# Swapping side chains on a minibinder for a DUF3757 protein

The target was a DUF3757 domain-containing protein from the Telluria group: MKKCRILPALFCLVMIAPLKAAPSRFECPAALPANAIKVDNPFPGWTPYVASPLYLSNAAPADGPPERLGILRGEDVKRTKSSWTHQYSLEGAYPEGKWLRCDYGMLGEVAMAVRLPDDIKACTVKGRKGPHAGENAFEITCQ

The starting design was a 91-residue minibinder: MRIYFSDSPLSSVNEDLLIHFSSGKEKRVPASVKRVIIEVDSEAIDKPGPVTVTIDLDGDKSEVEVKDREELYKLLRRFREHGYLVFVERR

The predicted pose of the binder on its target:
């Protein structure tokens, strides 16, 4: 009688080690082109005009959608003259979700945000200077 | 004067901000503050009723009571509209 003993040991080896969720990459659009910016004009007789794009200036995870202004602080873990790395914990309850917020313009005048998967527990945001005044580029990796 | 590119949007504050809270407390925020951090216990803010938050002004911390989430959101907006960089730290 062949003993089928291999399955328990193989099953333990095939018990998928908890997949460390492979880091997910996220990307902010690099700019808001001028023609994508609309003024909902409340002033009769006036003609609106958007003259310039807004360039990406900041990226961070946030607690809730963009109107909540819950931009997370994060921890500085590395900084050079032209680059930096922030680490974010996303542990705990987020009743309105976890979001990636991308800010545009030197003062963060406009934001774009996207909801992140609810099971994300951390993000690393690596920033570097871009070619325009106040413009930065980001590499965003969450797990 | 040197102009530096920042890892975040620039602060654009020219005047102090004076805040009156629903508790009657008053807080003056100097224009020189570079970063505002609002520290909040996320479980406490999800419950009805008042919650204590910490306002961290470049490391100078003070506690204030907000009566609900709506007062917290208005506080964040007040700082942001005045030109401060504002962040939330959850505990």

The site was mostly loops. It included the target's stretch from Leu69 to Arg73, the helical Arg68 just before it, a patch around Asp63 and Tyr94, and a loop carrying Met106, Leu107 and Gly108. The binder faced it chiefly with its second helix, its last strand and a loop near its N terminus.

All structures and binding changes here were computed predictions, not measurements. Each mutant was compared with its parent, the best design up to that point.

## I37Q + L76R

The binder's Ile37, in the fourth strand, rested on target Arg73, while its Leu76, in the second helix, lay against target Leu69. In the prediction, the pair seemed to help.

Both new residues kept those contacts and added hydrogen bonds, Gln37 to target Arg73 and Arg76 to the backbone of target Arg68. These bonds may explain the gain, though the pose also shifted and neither swap was tested alone. This mutant became the parent.

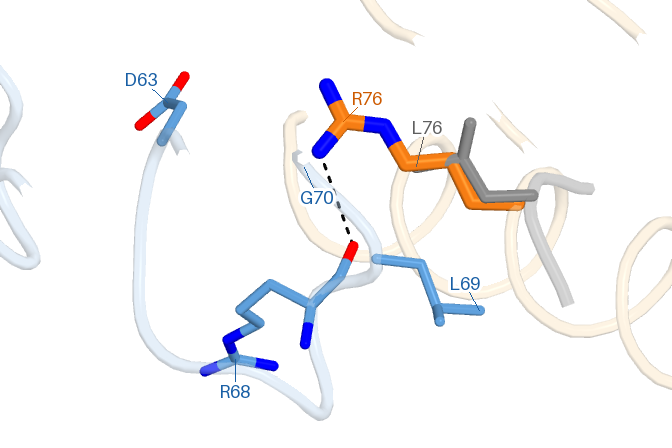
L76R, with the old side chain in gray, the new one in orange, and target Asp63, Arg68, Leu69 and Gly70 in blue. Each close-up shows one of several predicted models, with close polar atoms joined by dashes; the discussion ignores those that don't recur across predictions.

## R76E + R80G

Both of these binder arginines leaned on target Leu69 and hydrogen-bonded to the target's backbone, Arg76 at Arg68 and Arg80 at Leu107 and Gly108. With R76E + R80G, the binder's predicted hold loosened sharply.

No reliable pose emerged. Glutamate cannot donate arginine's hydrogen bonds, and glycine lacks a side chain and can destabilize a helix, so either swap could have been responsible.

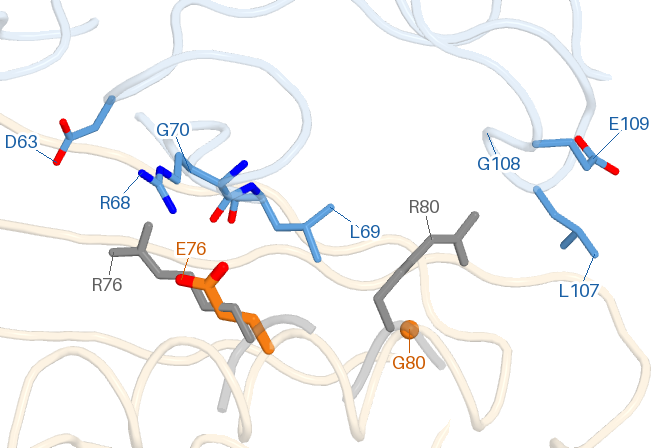
R76E + R80G laid onto the parent's pose, near target Arg68, Leu69, Leu107 and Gly108.

## R90F

Arg90, in the binder's tail, formed a salt bridge with target Asp63 and lay against target Tyr94, hydrogen-bonding to it too. With R90F in place, predicted binding was far weaker than the parent's.

The mutant could not be placed with confidence. A phenyl ring might suit a tyrosine neighbor, but it presumably could not make up for the lost charge and hydrogen bonding.

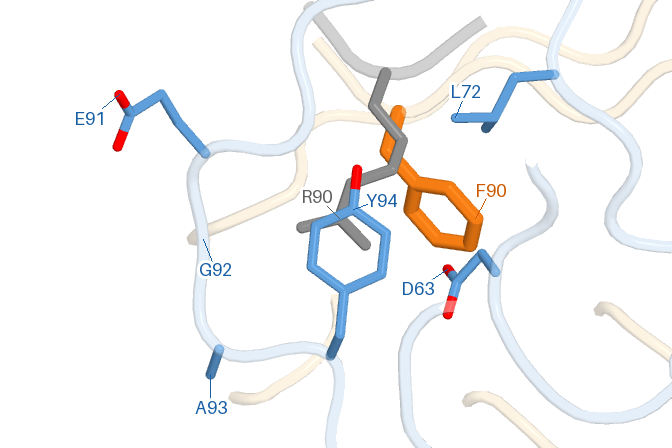
R90F overlaid on the parent's pose, with target Asp63, Leu72 and Tyr94.

## D46Q + R77M

The binder's Asp46, in the first helix, only grazed target Ala93 and Pro95, and its Arg77, in the second, brushed target Leu69. The double swap appeared to hurt modelled binding.

The pose became uncertain. Such faint contacts did not explain the loss or show which swap caused it.

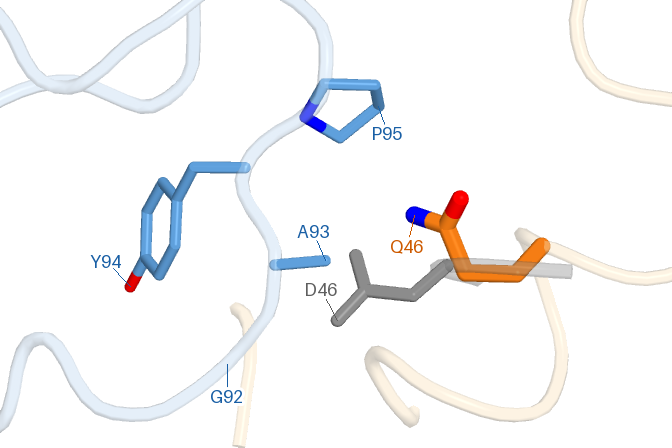
D46Q on the parent's pose, beside target Ala93, Tyr94 and Pro95.

## F87E

Phe87, in the binder's last strand, covered target Ile71 and Arg73. With F87E, the computed hold on the target tightened.

Glu87 still lay against target Arg73, although binder Gln37 lost its hydrogen bond to that residue. A negative side chain plausibly suited the positive arginine better than a ring did. The swap was carried forward.

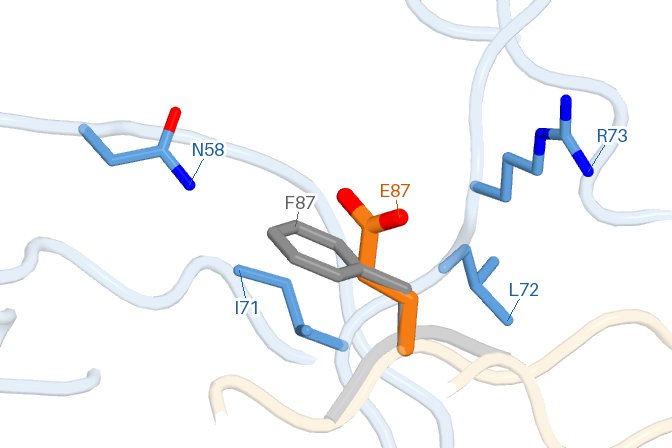
F87E with target Asn58, Ile71, Leu72 and Arg73.

## E87V

The binder's new Glu87, resting on target Arg73, was changed to valine. With E87V, binding was predicted to be much weaker than for the parent.

No dependable pose was found. Valine generally sits well in strands, so the lost charge or reach was the likelier problem.

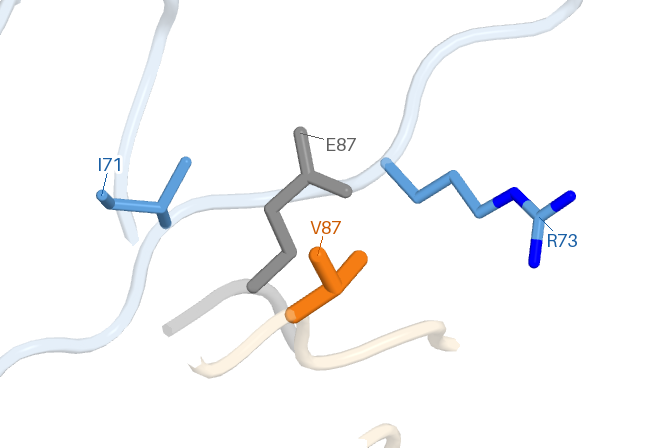
E87V beside target Ile71 and Arg73.

## R90E

In this parent, binder Arg90 nestled against target Asp63, Leu72 and Tyr94, with a salt bridge to the aspartate and hydrogen bonds to the tyrosine and the Ala93 backbone. R90E seemed to hurt predicted binding badly.

The mutant had no clear placement. The likely cause was an attractive charge pair turning into two acids that repelled each other.

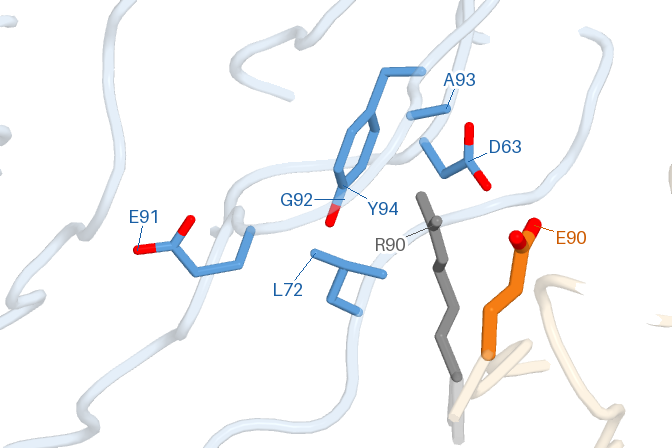
R90E laid onto the parent's pose, among target Asp63, Leu72, Ala93 and Tyr94.

## Y73Q

Tyr73, on the binder's second helix, pressed against target Arg68 and hydrogen-bonded to target Glu96. With Y73Q, the modelled grip slackened greatly.

The complex was too uncertain to interpret. Glutamine can form hydrogen bonds, but it probably lacked the reach and the broad, flat face that tyrosine offered.

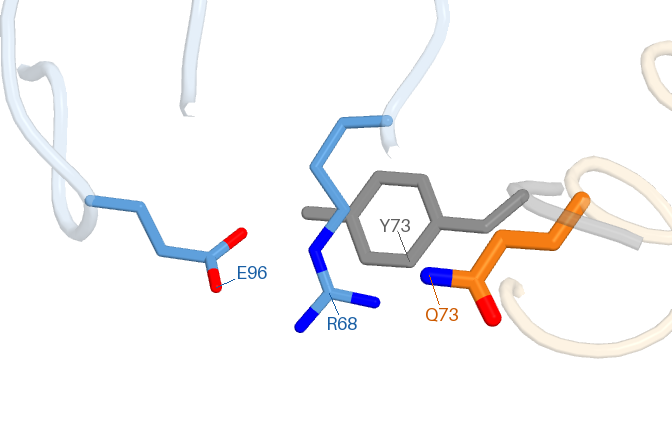
Y73Q on the parent's pose, with target Arg68 and Glu96.

## E87D

This swap shortened binder Glu87, the neighbor of target Arg73, by one carbon while keeping its charge. With E87D in place, computed binding fell far below the parent's.

There was no trustworthy pose. Charge alone was apparently not enough: glutamate's length may have mattered, and aspartate is also less comfortable in strands.

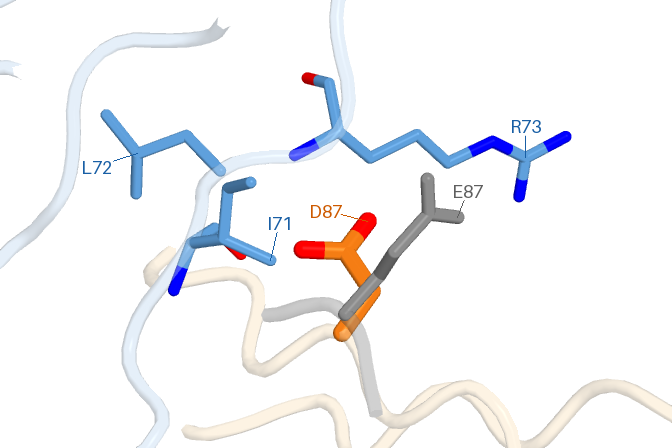
E87D overlaid on the parent's pose, near target Ile71, Leu72 and Arg73.

## E87R + R90D

Two binder charges were reversed together, Glu87 beside target Arg73 and Arg90 opposite target Asp63. The combination was predicted to do severe harm.

No convincing pose remained. Each swap would have brought like charges together in the parent's arrangement, but their effects could not be separated.

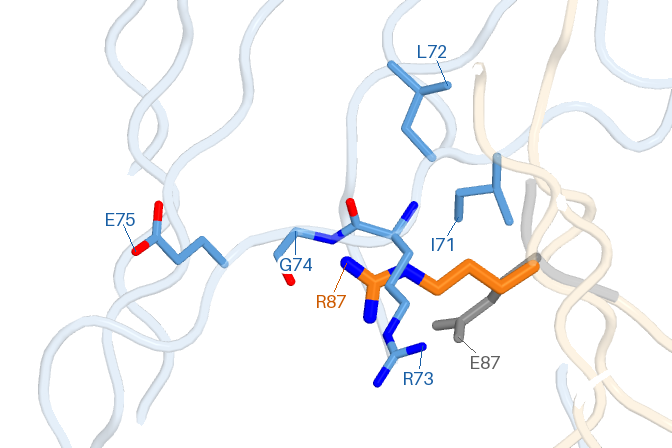
E87R on the parent's pose, with target Ile71, Arg73 and Glu75.

## R77Y

Binder Arg77 made only glancing contact with target Glu67 and Leu69. With tyrosine there, the predicted hold became far looser.

The binder's position was unresolved, and the old contacts offered little explanation. Both mutants that removed Arg77 fared worse, hinting that it mattered more than its light touch suggested.

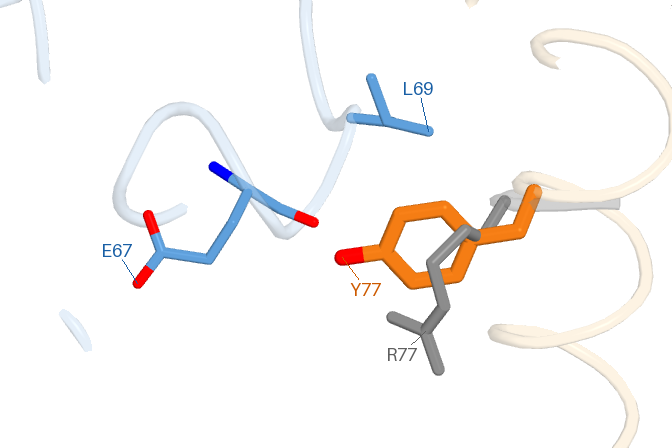
R77Y laid onto the parent's pose, beside target Glu67 and Leu69.

## R76K

Binder Arg76 lay on target Leu69 and hydrogen-bonded to the backbone of target Arg68. With lysine in its place, expected binding was much weaker than the parent's.

The prediction gave no firm pose. Since the positive charge was preserved, arginine's longer reach or its forked set of hydrogen-bond donors was probably what counted.

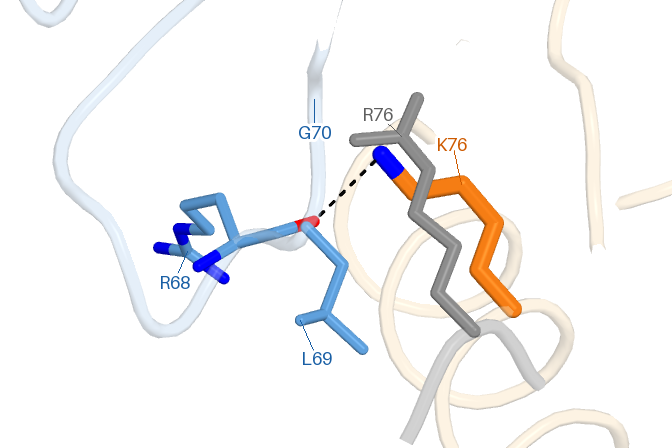
R76K with target Arg68, Leu69 and Gly70.

## R76V

The same binder arginine, spanning target Arg68 and Leu69, was next replaced by a small hydrophobic residue. R76V seemed very damaging in the prediction.

Again the placement was unreliable. Valine's side chain cannot hydrogen-bond to a backbone, and its branched shape may also have suited the helix poorly.

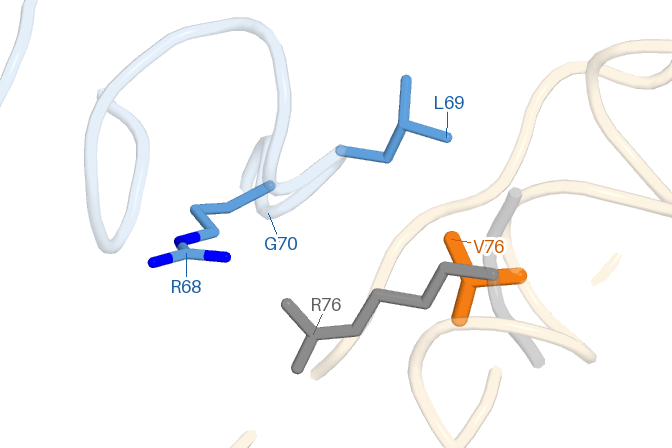
R76V on the parent's pose, near target Arg68, Leu69 and Gly70.

## R90L

Besides its polar bonds, binder Arg90 made close contact with target Leu72 and Tyr94. With R90L, the computed hold weakened drastically.

No pose could be trusted. Like phenylalanine, leucine offered only hydrophobic surface, suggesting that this patch needed arginine's polar head as well.

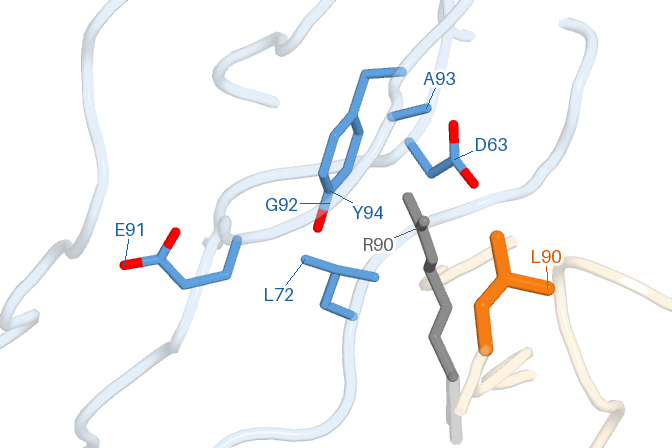
R90L overlaid on the parent's pose, with target Asp63, Leu72 and Tyr94.

## R69L

The binder's Arg69, in the second helix, scarcely reached target Pro95. With R69L in place, modelled binding was far poorer than the parent's.

The pose was doubtful, and so slight a contact did not account for the result. An effect on the binder's own helix or overall charge was possible.

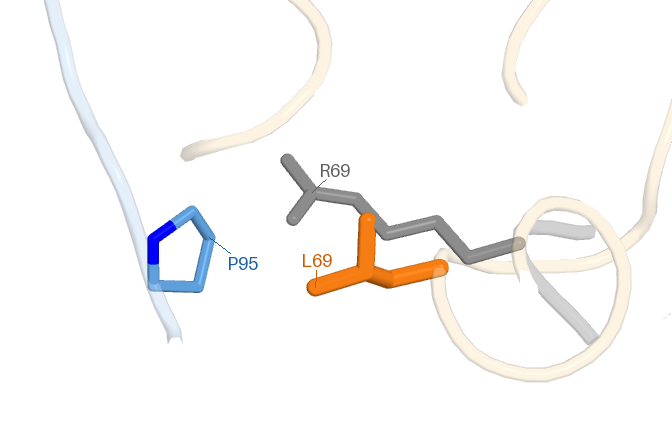
R69L near target Pro95.

## D7K

Asp7, in the binder's first strand, had formed a salt bridge with target Arg79 in the starting design, but had no consistent target contact in the parent. D7K seemed to help predicted binding greatly.

Lys7 found no steady partner either. Elsewhere, binder Tyr4 gained contact with target Arg73 and binder Leu10 settled against target Met106 and Leu107, while binder Glu89 lost its salt bridge to Arg73. The benefit was presumably indirect, perhaps through altered charge balance or local shape. This mutant became the parent.

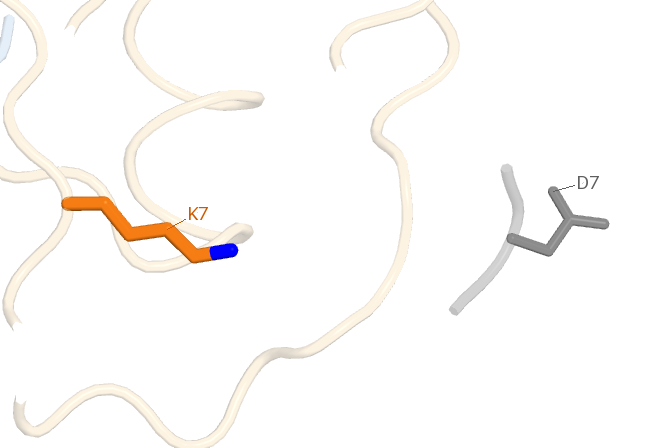
D7K, with the old binder laid onto the new pose and no target residue close enough to draw.

## L10M

Leu10, in the loop after the binder's first strand, now sat against target Met106 and Leu107. With L10M, the predicted hold was essentially unchanged.

Methionine touched the same pair, suggesting that either flexible hydrophobic side chain would serve. The parent kept leucine.

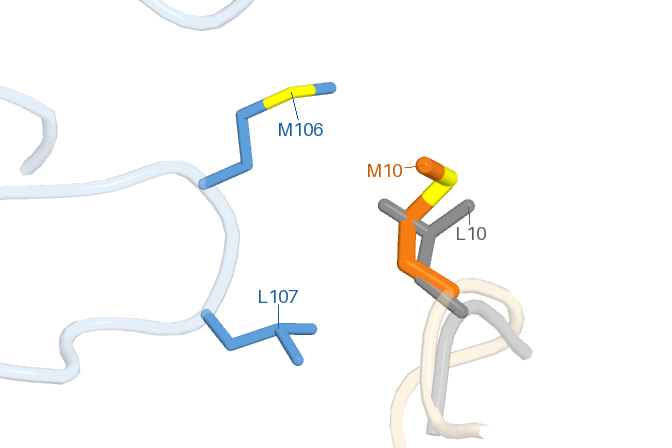
L10M with target Met106 and Leu107.

## Y4F

Tyr4, in the binder's first strand, leaned on target Arg73. With Y4F in place, computed binding was about the same as the parent's.

Phenylalanine preserved the contact, so the hydroxyl probably contributed little. The swap was not kept.

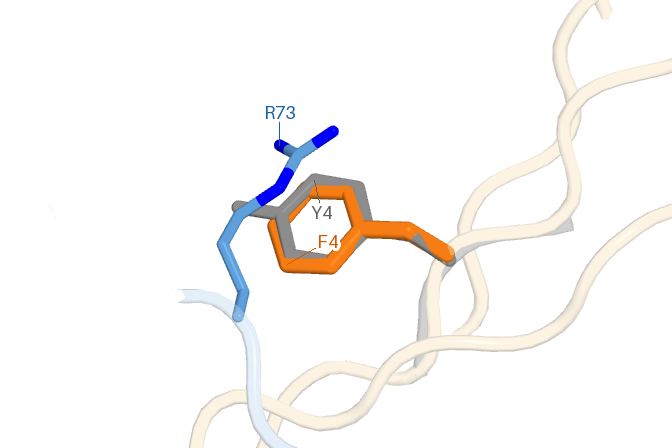
Y4F beside target Arg73.

## L10F + R80V

Binder Leu10 touched target Met106 and Leu107, while binder Arg80 lay on target Leu69 and hydrogen-bonded to the backbone of Leu107 and Gly108, near the target's positive Arg101. The two swaps appeared to hurt predicted binding.

On the target, Phe10 reached only Leu107 and Val80 only Leu69, and binder Glu87 lost contact with target Ile71. The missing hydrogen bonds and packing may have outweighed any relief from charge repulsion, though neither swap could be blamed alone. The parent stayed.

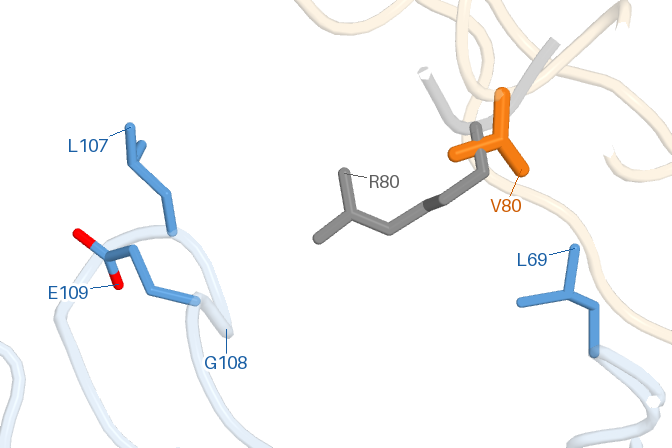
R80V with target Leu69, Leu107, Gly108 and Glu109.

## D7K + I37Q + L76R + F87E

The best design carried these four swaps, and its confidently predicted interface ranked far above the start.

Its sequence was: MRIYFSKSPLSSVNEDLLIHFSSGKEKRVPASVKRVQIEVDSEAIDKPGPVTVTIDLDGDKSEVEVKDREELYKLRRRFREHGYLVEVERR

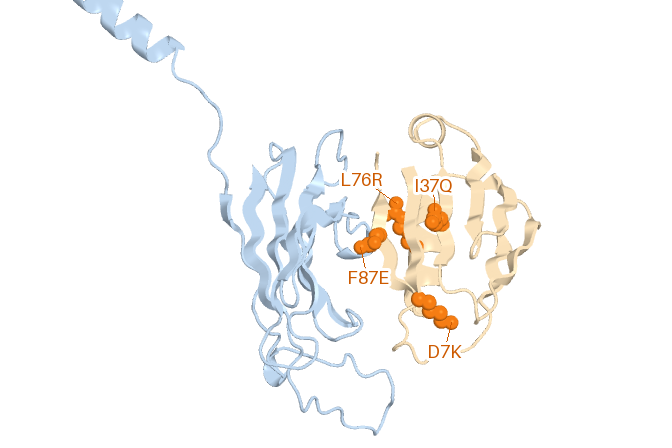
The whole final complex, with the target in pale blue, the binder in pale orange and the side chains that differ from the start as orange spheres.

## What this target wants from a binder

The predictions favored arginines that both packed and hydrogen-bonded. Binder Arg90 paired with target Asp63 beside Tyr94, and binder Arg76 crossed target Leu69 to reach the Arg68 backbone. Every replacement of either fared far worse, even lysine at 76. Binder Arg80 seemed to play a similar part at target Leu107 and Gly108, though it was never changed alone.

Along the binder's last strand, Val88 made backbone hydrogen bonds with target Ile71 and Arg73. Next door, glutamate was the preferred residue at 87, ending in a salt bridge with that arginine. The predictions also favored tyrosine at binder position 73, against target Arg68, and lysine over aspartate at binder position 7, despite its lack of a steady contact. There was more freedom at binder positions 10, which accepted leucine or methionine, and 4, which accepted tyrosine or phenylalanine.

On the binder, the predictions argued against acidic or hydrophobic residues at 76 and 90, short side chains at 87, and treating Arg69 or Arg77 as dispensable just because their contacts looked slight.